# Side-chain choices for an antibody Fv against HspR

The site on the MerR-type helix-turn-helix domain of HspR, a putative heat shock protein from Streptomyces coelicolor, poses a mixed chemical problem. Glutamines, carboxylates and exposed loop backbone need hydrogen-bond partners, while the leucines and isoleucines beside them call for nonpolar cover. All structures here are computed, and every statement about binding comes from a prediction rather than a measurement.

Target sequence: VYVISVAAQLSGLHPQTLRQYDRLGLVSPDRTAGRGRRYSARDIELLRQVQQLSQDEGINLAGIKRIIEL

Starting Fv: VH: QVQLVQSGAEVKKPGSSVKVSCKASGGSSIYRNANWVRQAPGQGLEWMGGISLTYGLANYAQKFQGRVTITADKSTSTAYMELSSLRSEDTAVYYCARLERVGFRTSSGLYVWGQGTTVTVSS VL: QSVLTQPPSASGTPGQRVTISCSGSSSDFADLLVNWYQQLPGTAPKLLIYDNDKRPSGVPDRFSGSKSGTSASLAISGLQSEDEADYYCAAHDTVAKITVFGGGIKLTVL

The predicted pose of the binder on its target:
Amino acid sequence: VYVISVAAQLSGLHPQTLRQYDRLGLVSPDRTAGRGRRYSARDIELLRQVQQLSQDEGINLAGIKRIIEL
Amino acid sequence: QVQLVQSGAEVKKPGSSVKVSCKASGGSSIYRNANWVRQAPGQGLEWMGGISLTYGLANYAQKFQGRVTITADKSTSTAYMELSSLRSEDTAVYYCARLERVGFRTSSGLYVWGQGTTVTVSS
Amino acid sequence: QSVLTQPPSASGTPGQRVTISCSGSSSDFADLLVNWYQQLPGTAPKLLIYDNDKRPSGVPDRFSGSKSGTSASLAISGLQSEDEADYYCAAHDTVAKITVFGGGIKLTVL
Repeated sequence: VYVISVAAQLSGLHPQTLRQYDRLGLVSPDRTAGRGRRYSARDIELLRQVQQLSQDEGINLAGIKRIIEL
Repeated sequence: QVQLVQSGAEVKKPGSSVKVSCKASGGSSIYRNANWVRQAPGQGLEWMGGISLTYGLANYAQKFQGRVTITADKSTSTAYMELSSLRSEDTAVYYCARLERVGFRTSSGLYVWGQGTTVTVSS
Repeated sequence: QSVLTQPPSASGTPGQRVTISCSGSSSDFADLLVNWYQQLPGTAPKLLIYDNDKRPSGVPDRFSGSKSGTSASLAISGLQSEDEADYYCAAHDTVAKITVFGGGIKLTVL
């Protein structure tokens, strides 16, 4: 598992954006009491897909949710 | 090395529409997004909207909702912005720009800009 | 949408450090990413700083960005005459994919 700073590096997303995605339910990492966000390798793969759609295509979160679910 | 090349200057009458094109050429990166930003004479920058070329999904600044239509043709690497019901205050330079990776990292900034297209609205 | 406020002008002398500010009016500013653009007369804007504090390749390291609370700053150290330009902050909402520009600030190098 990865802490948010490493997950940000591996996904190419800003840590600020990762926290926002968690709050909005797009990618929600595991939280151990008092330890903060823990991202799995599968979470990182999903974040990379999200980053490509957001960054390369400029698609907002609503559009991203529909594309990933398809 | 990637370039965004826009269509030429236009003079329009109030009440008409203008459609500006923006074509990507050069470089190795695929043209996947386009954003439109305008600047009236002596004024600041104003974001109008953007589109995903692959998915055809557009979003607009609230100010322009209902008057602007942003479209794209992925096969020709070209994005378009059409502004309807033109008024004199729509006189501006219209830029296309795109989000681009900076190295392997994402960027929320508009990294590549077209040369601008001057649209003049006068009676 | 958020409103971004910039002072209308700033000035400095060659060799000095100048700081240009950008203030957000809404509580969601903490979630926004701030980019900075330089615009020389008669040219398209150029991305100077992205994602609060990162420099694109080719931008000198004397340009730096920061973001804290409801404000963001662009610092220019070792000020040079060619730095005379308009500077825009922009806030980007990565969820909505909306961008809002500040009003711009004219930097004069005396």

Numbering is sequential along each chain. Binder residues carry VH or VL, and residues without a chain label belong to the target.

In the starting model, VH R32, S52 and T54 surround target E57, while VH Y55 lies against target L53, I59 and I67. VH R101 pairs with target D56, and VL D31 with target R23. The VL CDR1 backbone hydrogen-bonds to Q16, and VL CDR3 reaches Q20, S54 and the G58–L61 stretch. Each trial modifies the best design so far, called the parent.

## Trial 1: VH Y55→K, VL D93→H, VL V95→Y

These three substitutions are strongly disfavored by the calculation, and the parent stays. No reliable pose emerges. In the parent, VL V95 fits against target Q20, L24 and L61, where tyrosine may be too large, but removing the aromatic ring at VH 55 could matter as much.

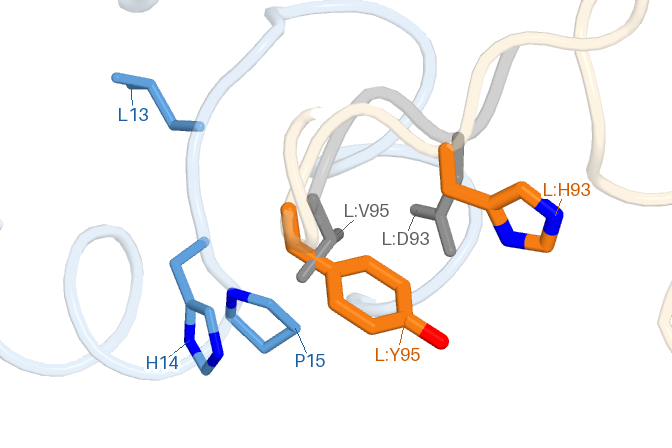
VL V95→Y and D93→H with target L13, H14 and P15, the parent overlaid on the new pose; old side chains are gray, new ones orange and target residues blue. Dashes in these pictures mark polar contacts in a single prediction; the text counts only contacts that most of the models share.

## Trial 2: VH T54→N, VH L99→K, VH S107→T, VL A96→R

With these four substitutions, predicted affinity decreases sharply, and none is kept. VH T54 normally hydrogen-bonds to target E57 through both backbone and hydroxyl. Asparagine may miss that geometry, and two long cations at the interface may crowd it, but the new complex is too uncertain to tell.

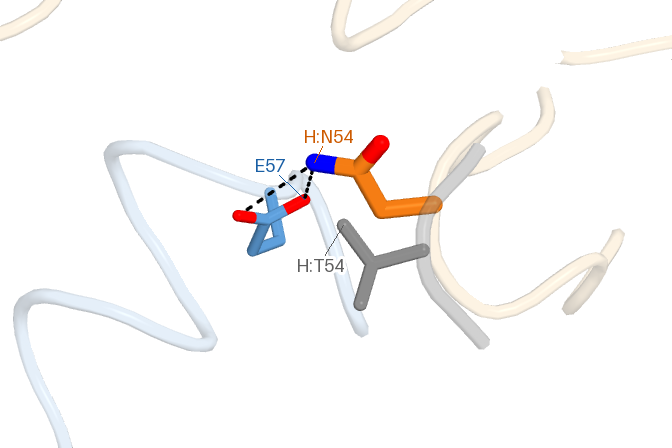
VH T54→N beside target E57.

## Trial 3: VH R105→F

Phenylalanine at VH 105 improves predicted binding, and this design becomes the parent. The arginine has no persistent partner, whereas the ring rests on Q9 and G12. Glycine leaves its backbone accessible, which plausibly suits a flat, nonpolar side chain. VL L33 also gains packing against target Q16.

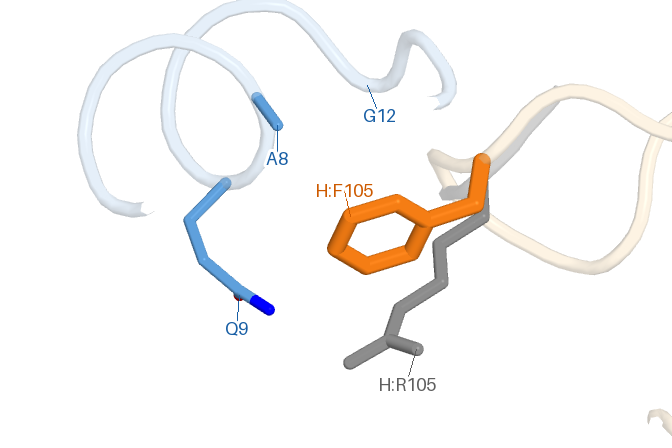
VH R105→F with target A8, Q9 and G12.

## Trial 4: VH L99→R, VL T94→V

This pair leaves predicted binding essentially unchanged, so the parent stands. Valine gives up the threonine's hydrogen bonds to T17 and Q20, and the arginine only grazes Q55. Elsewhere, new hydrogen bonds to Q55 may offset the packing that VH F104 loses on target L10–G12.

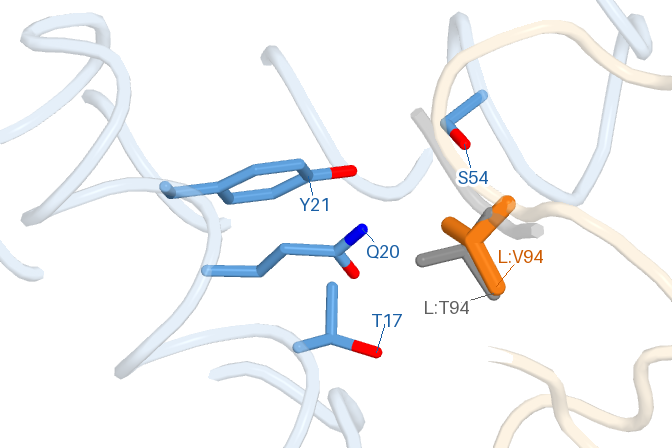
VL T94→V among target T17, Q20, Y21 and S54.

## Trial 5: VH T106→Y

Tyrosine at VH 106 underperforms in silico and is dropped. It gains a hydrogen bond to D56 but forfeits the threonine's bonds to the G12 backbone. VH R101 also loses its links to target Q51 and D56, suggesting that the large ring displaces a useful neighbor.

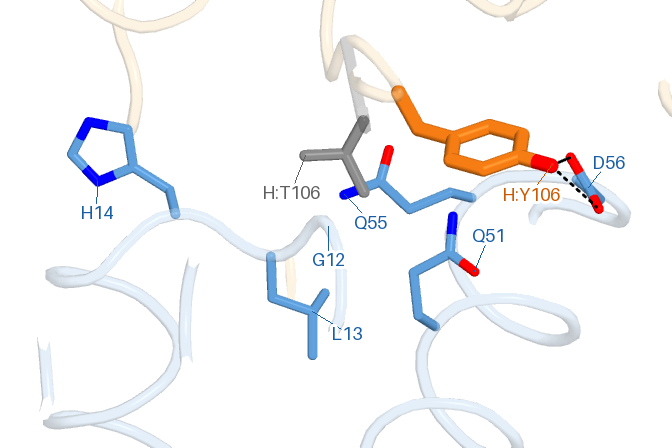
VH T106→Y with target G12, Q51, Q55 and D56.

## Trial 6: VH L99→R, VH F105→R, VH S107→T, VL K97→R

This set is computed to be highly unfavorable and is discarded. The model finds no dependable placement. Reverting VH 105 removes a helpful ring, and a broad guanidinium at VL 97 may fit poorly where lysine hydrogen-bonds to S54 and lies along G58–N60.

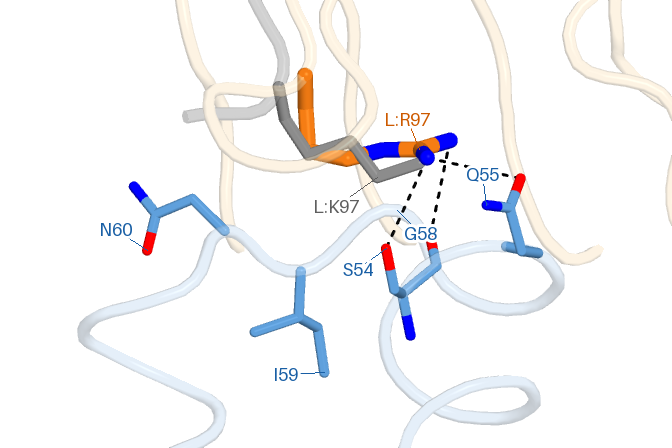
VL K97→R beside target S54, Q55 and G58–N60.

## Trial 7: VH L99→R, VH F104→L, VL A96→L, VL K97→Q

With these substitutions together, predicted affinity increases, and all four carry forward. VL Q97 preserves the lysine's hydrogen bonds to target S54 and its loop packing, so these contacts need no positive charge. VH N59 gains hydrogen bonds to target G58 and N60.

VH L104 keeps a backbone bond to target Q51 but sheds the phenylalanine's packing, while VH R99 and VL L96 only brush the surface. The better-bonded loop may explain the gain, though no single substitution can be credited.

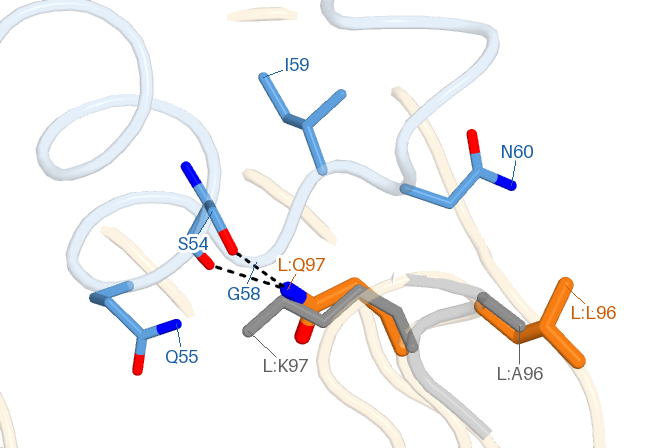
VL K97→Q and A96→L with target S54, Q55 and G58–N60.

## Trial 8: VH L104→S, VL L32→K, VL N52→Y, VL Q97→N

The combination reduces predicted binding and is set aside. VH 104 loses its backbone bond to Q51, and VL 32 its backbone bond to Q16. Tyrosine at VL 52 replaces hydrogen bonds to H14 and Q16 with packing, and the shorter amide at VL 97 no longer bonds to S54. The cost probably reflects several lost polar contacts.

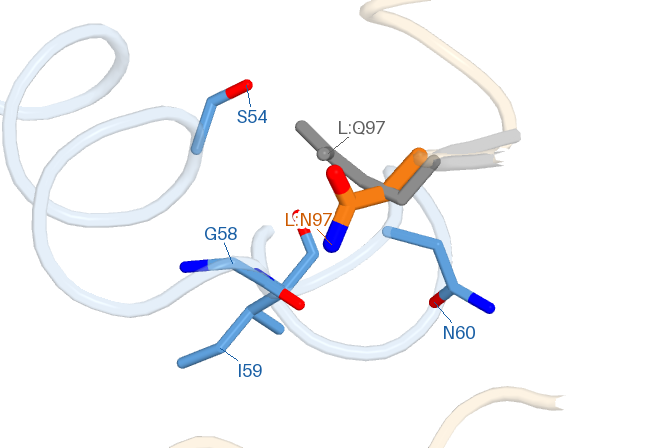
VL Q97→N with target S54 and G58–N60.

## Trial 9: VH L57→P, VL Q97→R

The pair underperforms badly in silico, leaving the parent in place. With no trustworthy pose, the reasons are conjecture. Proline may distort the loop where VH L57 covers target I59, and arginine at VL 97 again accompanies a large loss, although it is never tested alone.

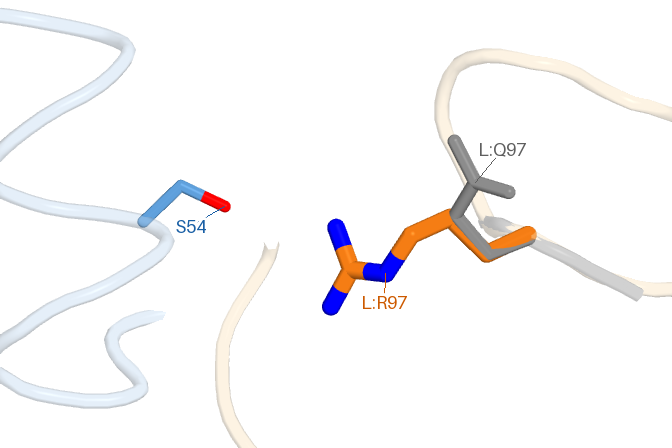
VL Q97→R near target S54, with the parent overlaid on the new pose.

## Trial 10: VL V95→I, VL Q97→N

These two conservative substitutions are disfavored by the calculation, and neither is retained. Isoleucine keeps the valine's contacts and adds Y21. Asparagine reaches the S54 backbone but misses its side chain, and VH N59 loses its bonds to target G58 and N60, as it also does in trial 8. The shortened amide is the likelier cause.

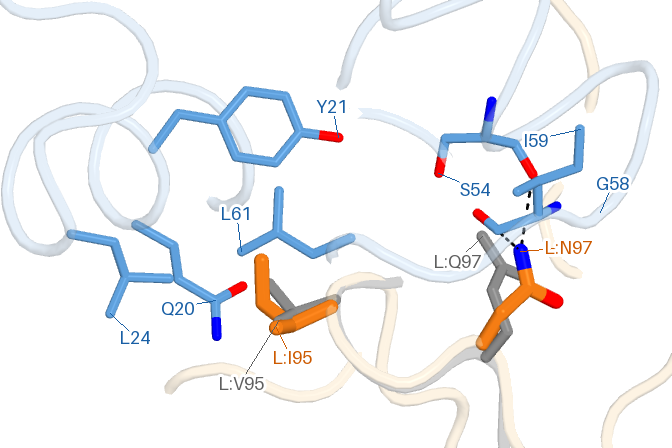
VL V95→I and Q97→N with target Y21, L24, S54, I59 and L61.

## Trial 11: VL H92→Y, VL T94→V

Tyrosine and valine together outperform the parent in silico, and both are adopted. VL Y92 hydrogen-bonds to target Q55, where histidine makes no lasting contact, and VL V94 settles against target T17. The same valine brings no net gain in trial 4, which points toward the tyrosine's longer reach, although the backgrounds differ.

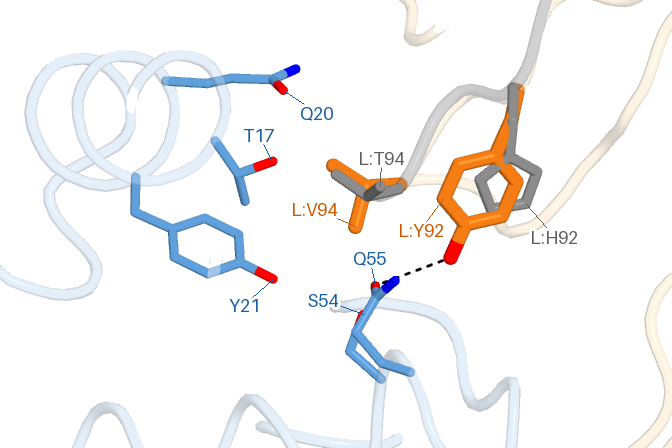
VL H92→Y and T94→V with target T17, Q20, S54 and Q55.

## Trial 12: VL V95→I

Isoleucine alone at VL 95 is computed to be about neutral, so valine stays. It retains the backbone bond to L61 and adds packing on Y21 and L24, while VH N33 and R99 each lose a contact. An extra methylene seems tolerated, supporting the suspicion that asparagine causes the loss in trial 10.

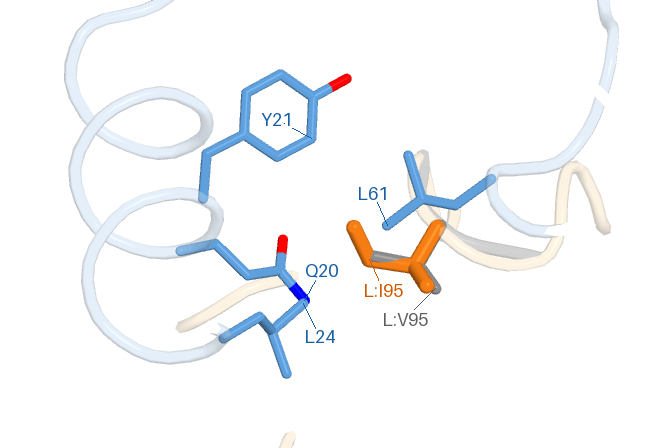
VL V95→I among target Q20, Y21, L24 and L61.

## Trial 13: VH I30→T, VH L53→I, VH S107→T

This trio is slightly favored by the calculation and gives the new parent. VH 30 and 107 make no sustained target contact before or after, and VH 53 only skims E57. VL D51 gains packing on target H14, but the contacts do not clearly explain the small improvement.

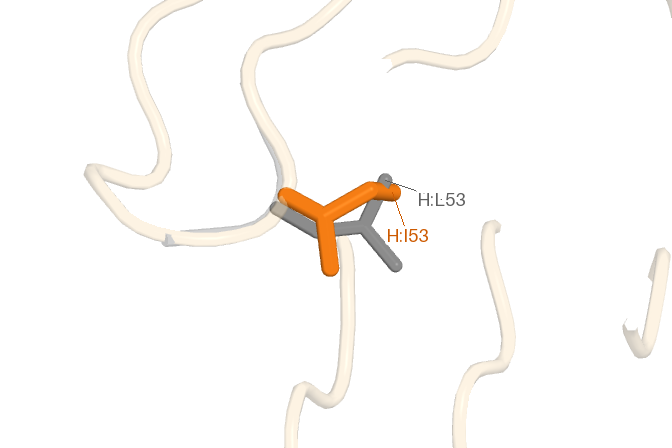
VH L53→I, with no target residue near enough to be drawn.

## Trial 14: VH L57→F, VL D31→Y, VL L33→Q, VL Q97→A

With these four substitutions, predicted affinity decreases, and the parent is kept. VH F57 still covers target I59, and VL Q33 adds hydrogen bonds to target H14 and T17. However, VL Y31 trades the salt bridge to target R23 for a hydrogen bond and loses the backbone bond to Q16, while alanine gives up the S54 bonds. Those losses apparently outweigh the additions.

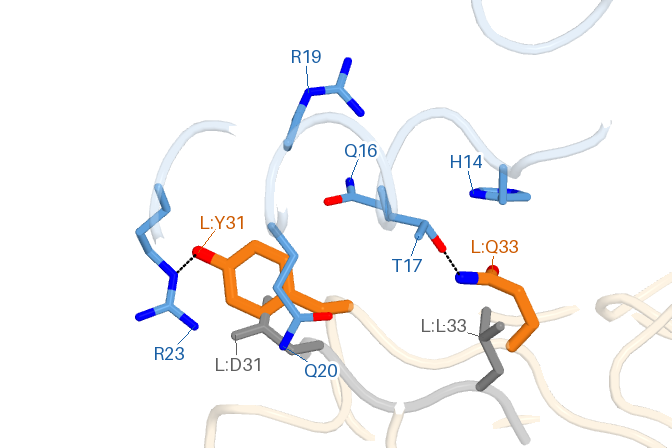
VL D31→Y and L33→Q with target H14, Q16, T17, Q20 and R23.

## Trial 15: VH R99→F, VL L32→T, VL V94→T, VL V95→W

This set greatly reduces predicted binding and is not carried forward. No convincing complex forms. By now VH R99 hydrogen-bonds to the backbone of target S54 and Q55, which a phenyl ring cannot do. Tryptophan at VL 95 may also overfill its space, as suspected for tyrosine.

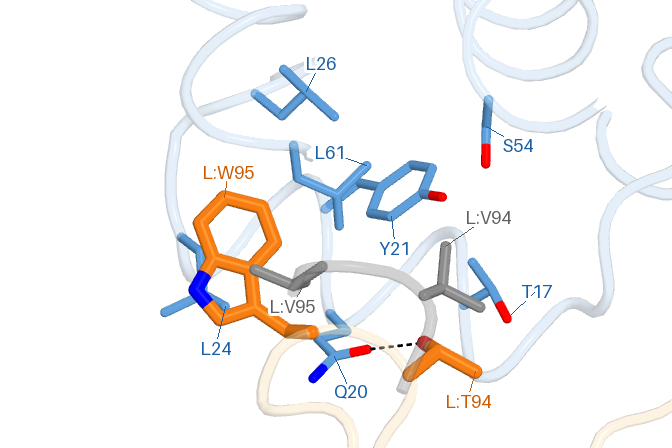
VL V95→W and V94→T with target T17, Q20, Y21, L24 and L61.

## Trial 16: VH T30→S, VH Y31→F, VL L96→A, VL T99→W

These substitutions are computed to be very unfavorable, and the parent remains. The pose is unresolved, and the old contacts offer little explanation, since only VL L96 even grazes the target, at N60. An indirect effect on loop shape, perhaps from the tryptophan, is possible.

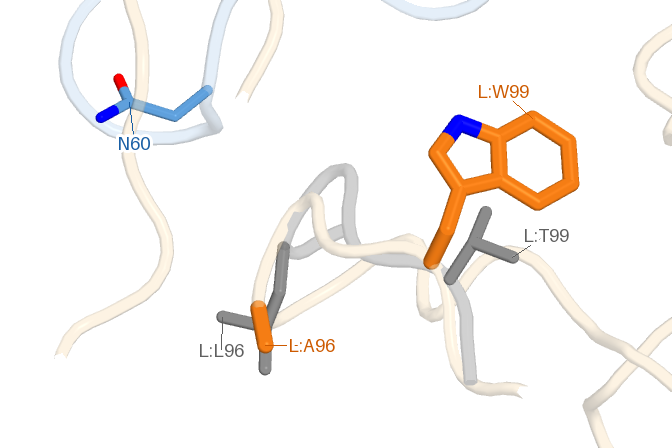
VL L96→A and T99→W with target N60.

## The resulting design and what this target asks for

The best design comes from trial 13 and far outperforms the start in silico, with a confidently predicted interface. It carries VH I30→T, L53→I, L99→R, F104→L, R105→F and S107→T, together with VL H92→Y, T94→V, A96→L and K97→Q.

Final Fv: VH: QVQLVQSGAEVKKPGSSVKVSCKASGGSSTYRNANWVRQAPGQGLEWMGGISITYGLANYAQKFQGRVTITADKSTSTAYMELSSLRSEDTAVYYCARRERVGLFTTSGLYVWGQGTTVTVSS VL: QSVLTQPPSASGTPGQRVTISCSGSSSDFADLLVNWYQQLPGTAPKLLIYDNDKRPSGVPDRFSGSKSGTSASLAISGLQSEDEADYYCAAYDVVLQITVFGGGIKLTVL

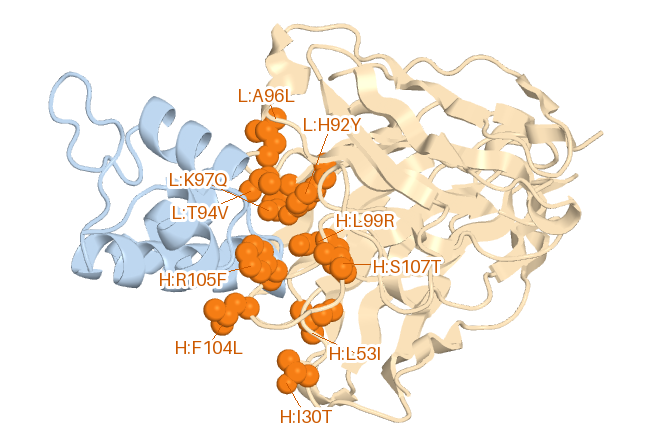
The final complex, with the target pale blue, the binder pale orange and side chains that differ from the start as orange spheres.

The predictions favor a binder that surrounds the acidic D56–E57 pair with donors and cations: small hydroxyls at VH 52, 54 and 106, and arginines at VH 32 and 101. VH Y55 and L57 cover the adjacent nonpolar patch. Across the site, VL CDR1 backbone and VL N52 hold target Q16, and an acid at VL 31 meets R23. Most of these contacts are inherited from the start and not tested singly.

The clearest predicted gain from one substitution is an aromatic ring at VH 105, over G12. In combination, the calculations also favor glutamine at VL 97 to reach S54, arginine at VH 99 for the S54–Q55 backbone, and tyrosine at VL 92 for Q55. Compact aliphatic side chains suit VL 94 and 95.

They disfavor tyrosine at VH 106 and, less certainly because other substitutions come along, aromatics at VL 95 and arginine, asparagine or alanine at VL 97. Extra packing appears most useful where it fills an unused surface and leaves the neighboring hydrogen bonds intact.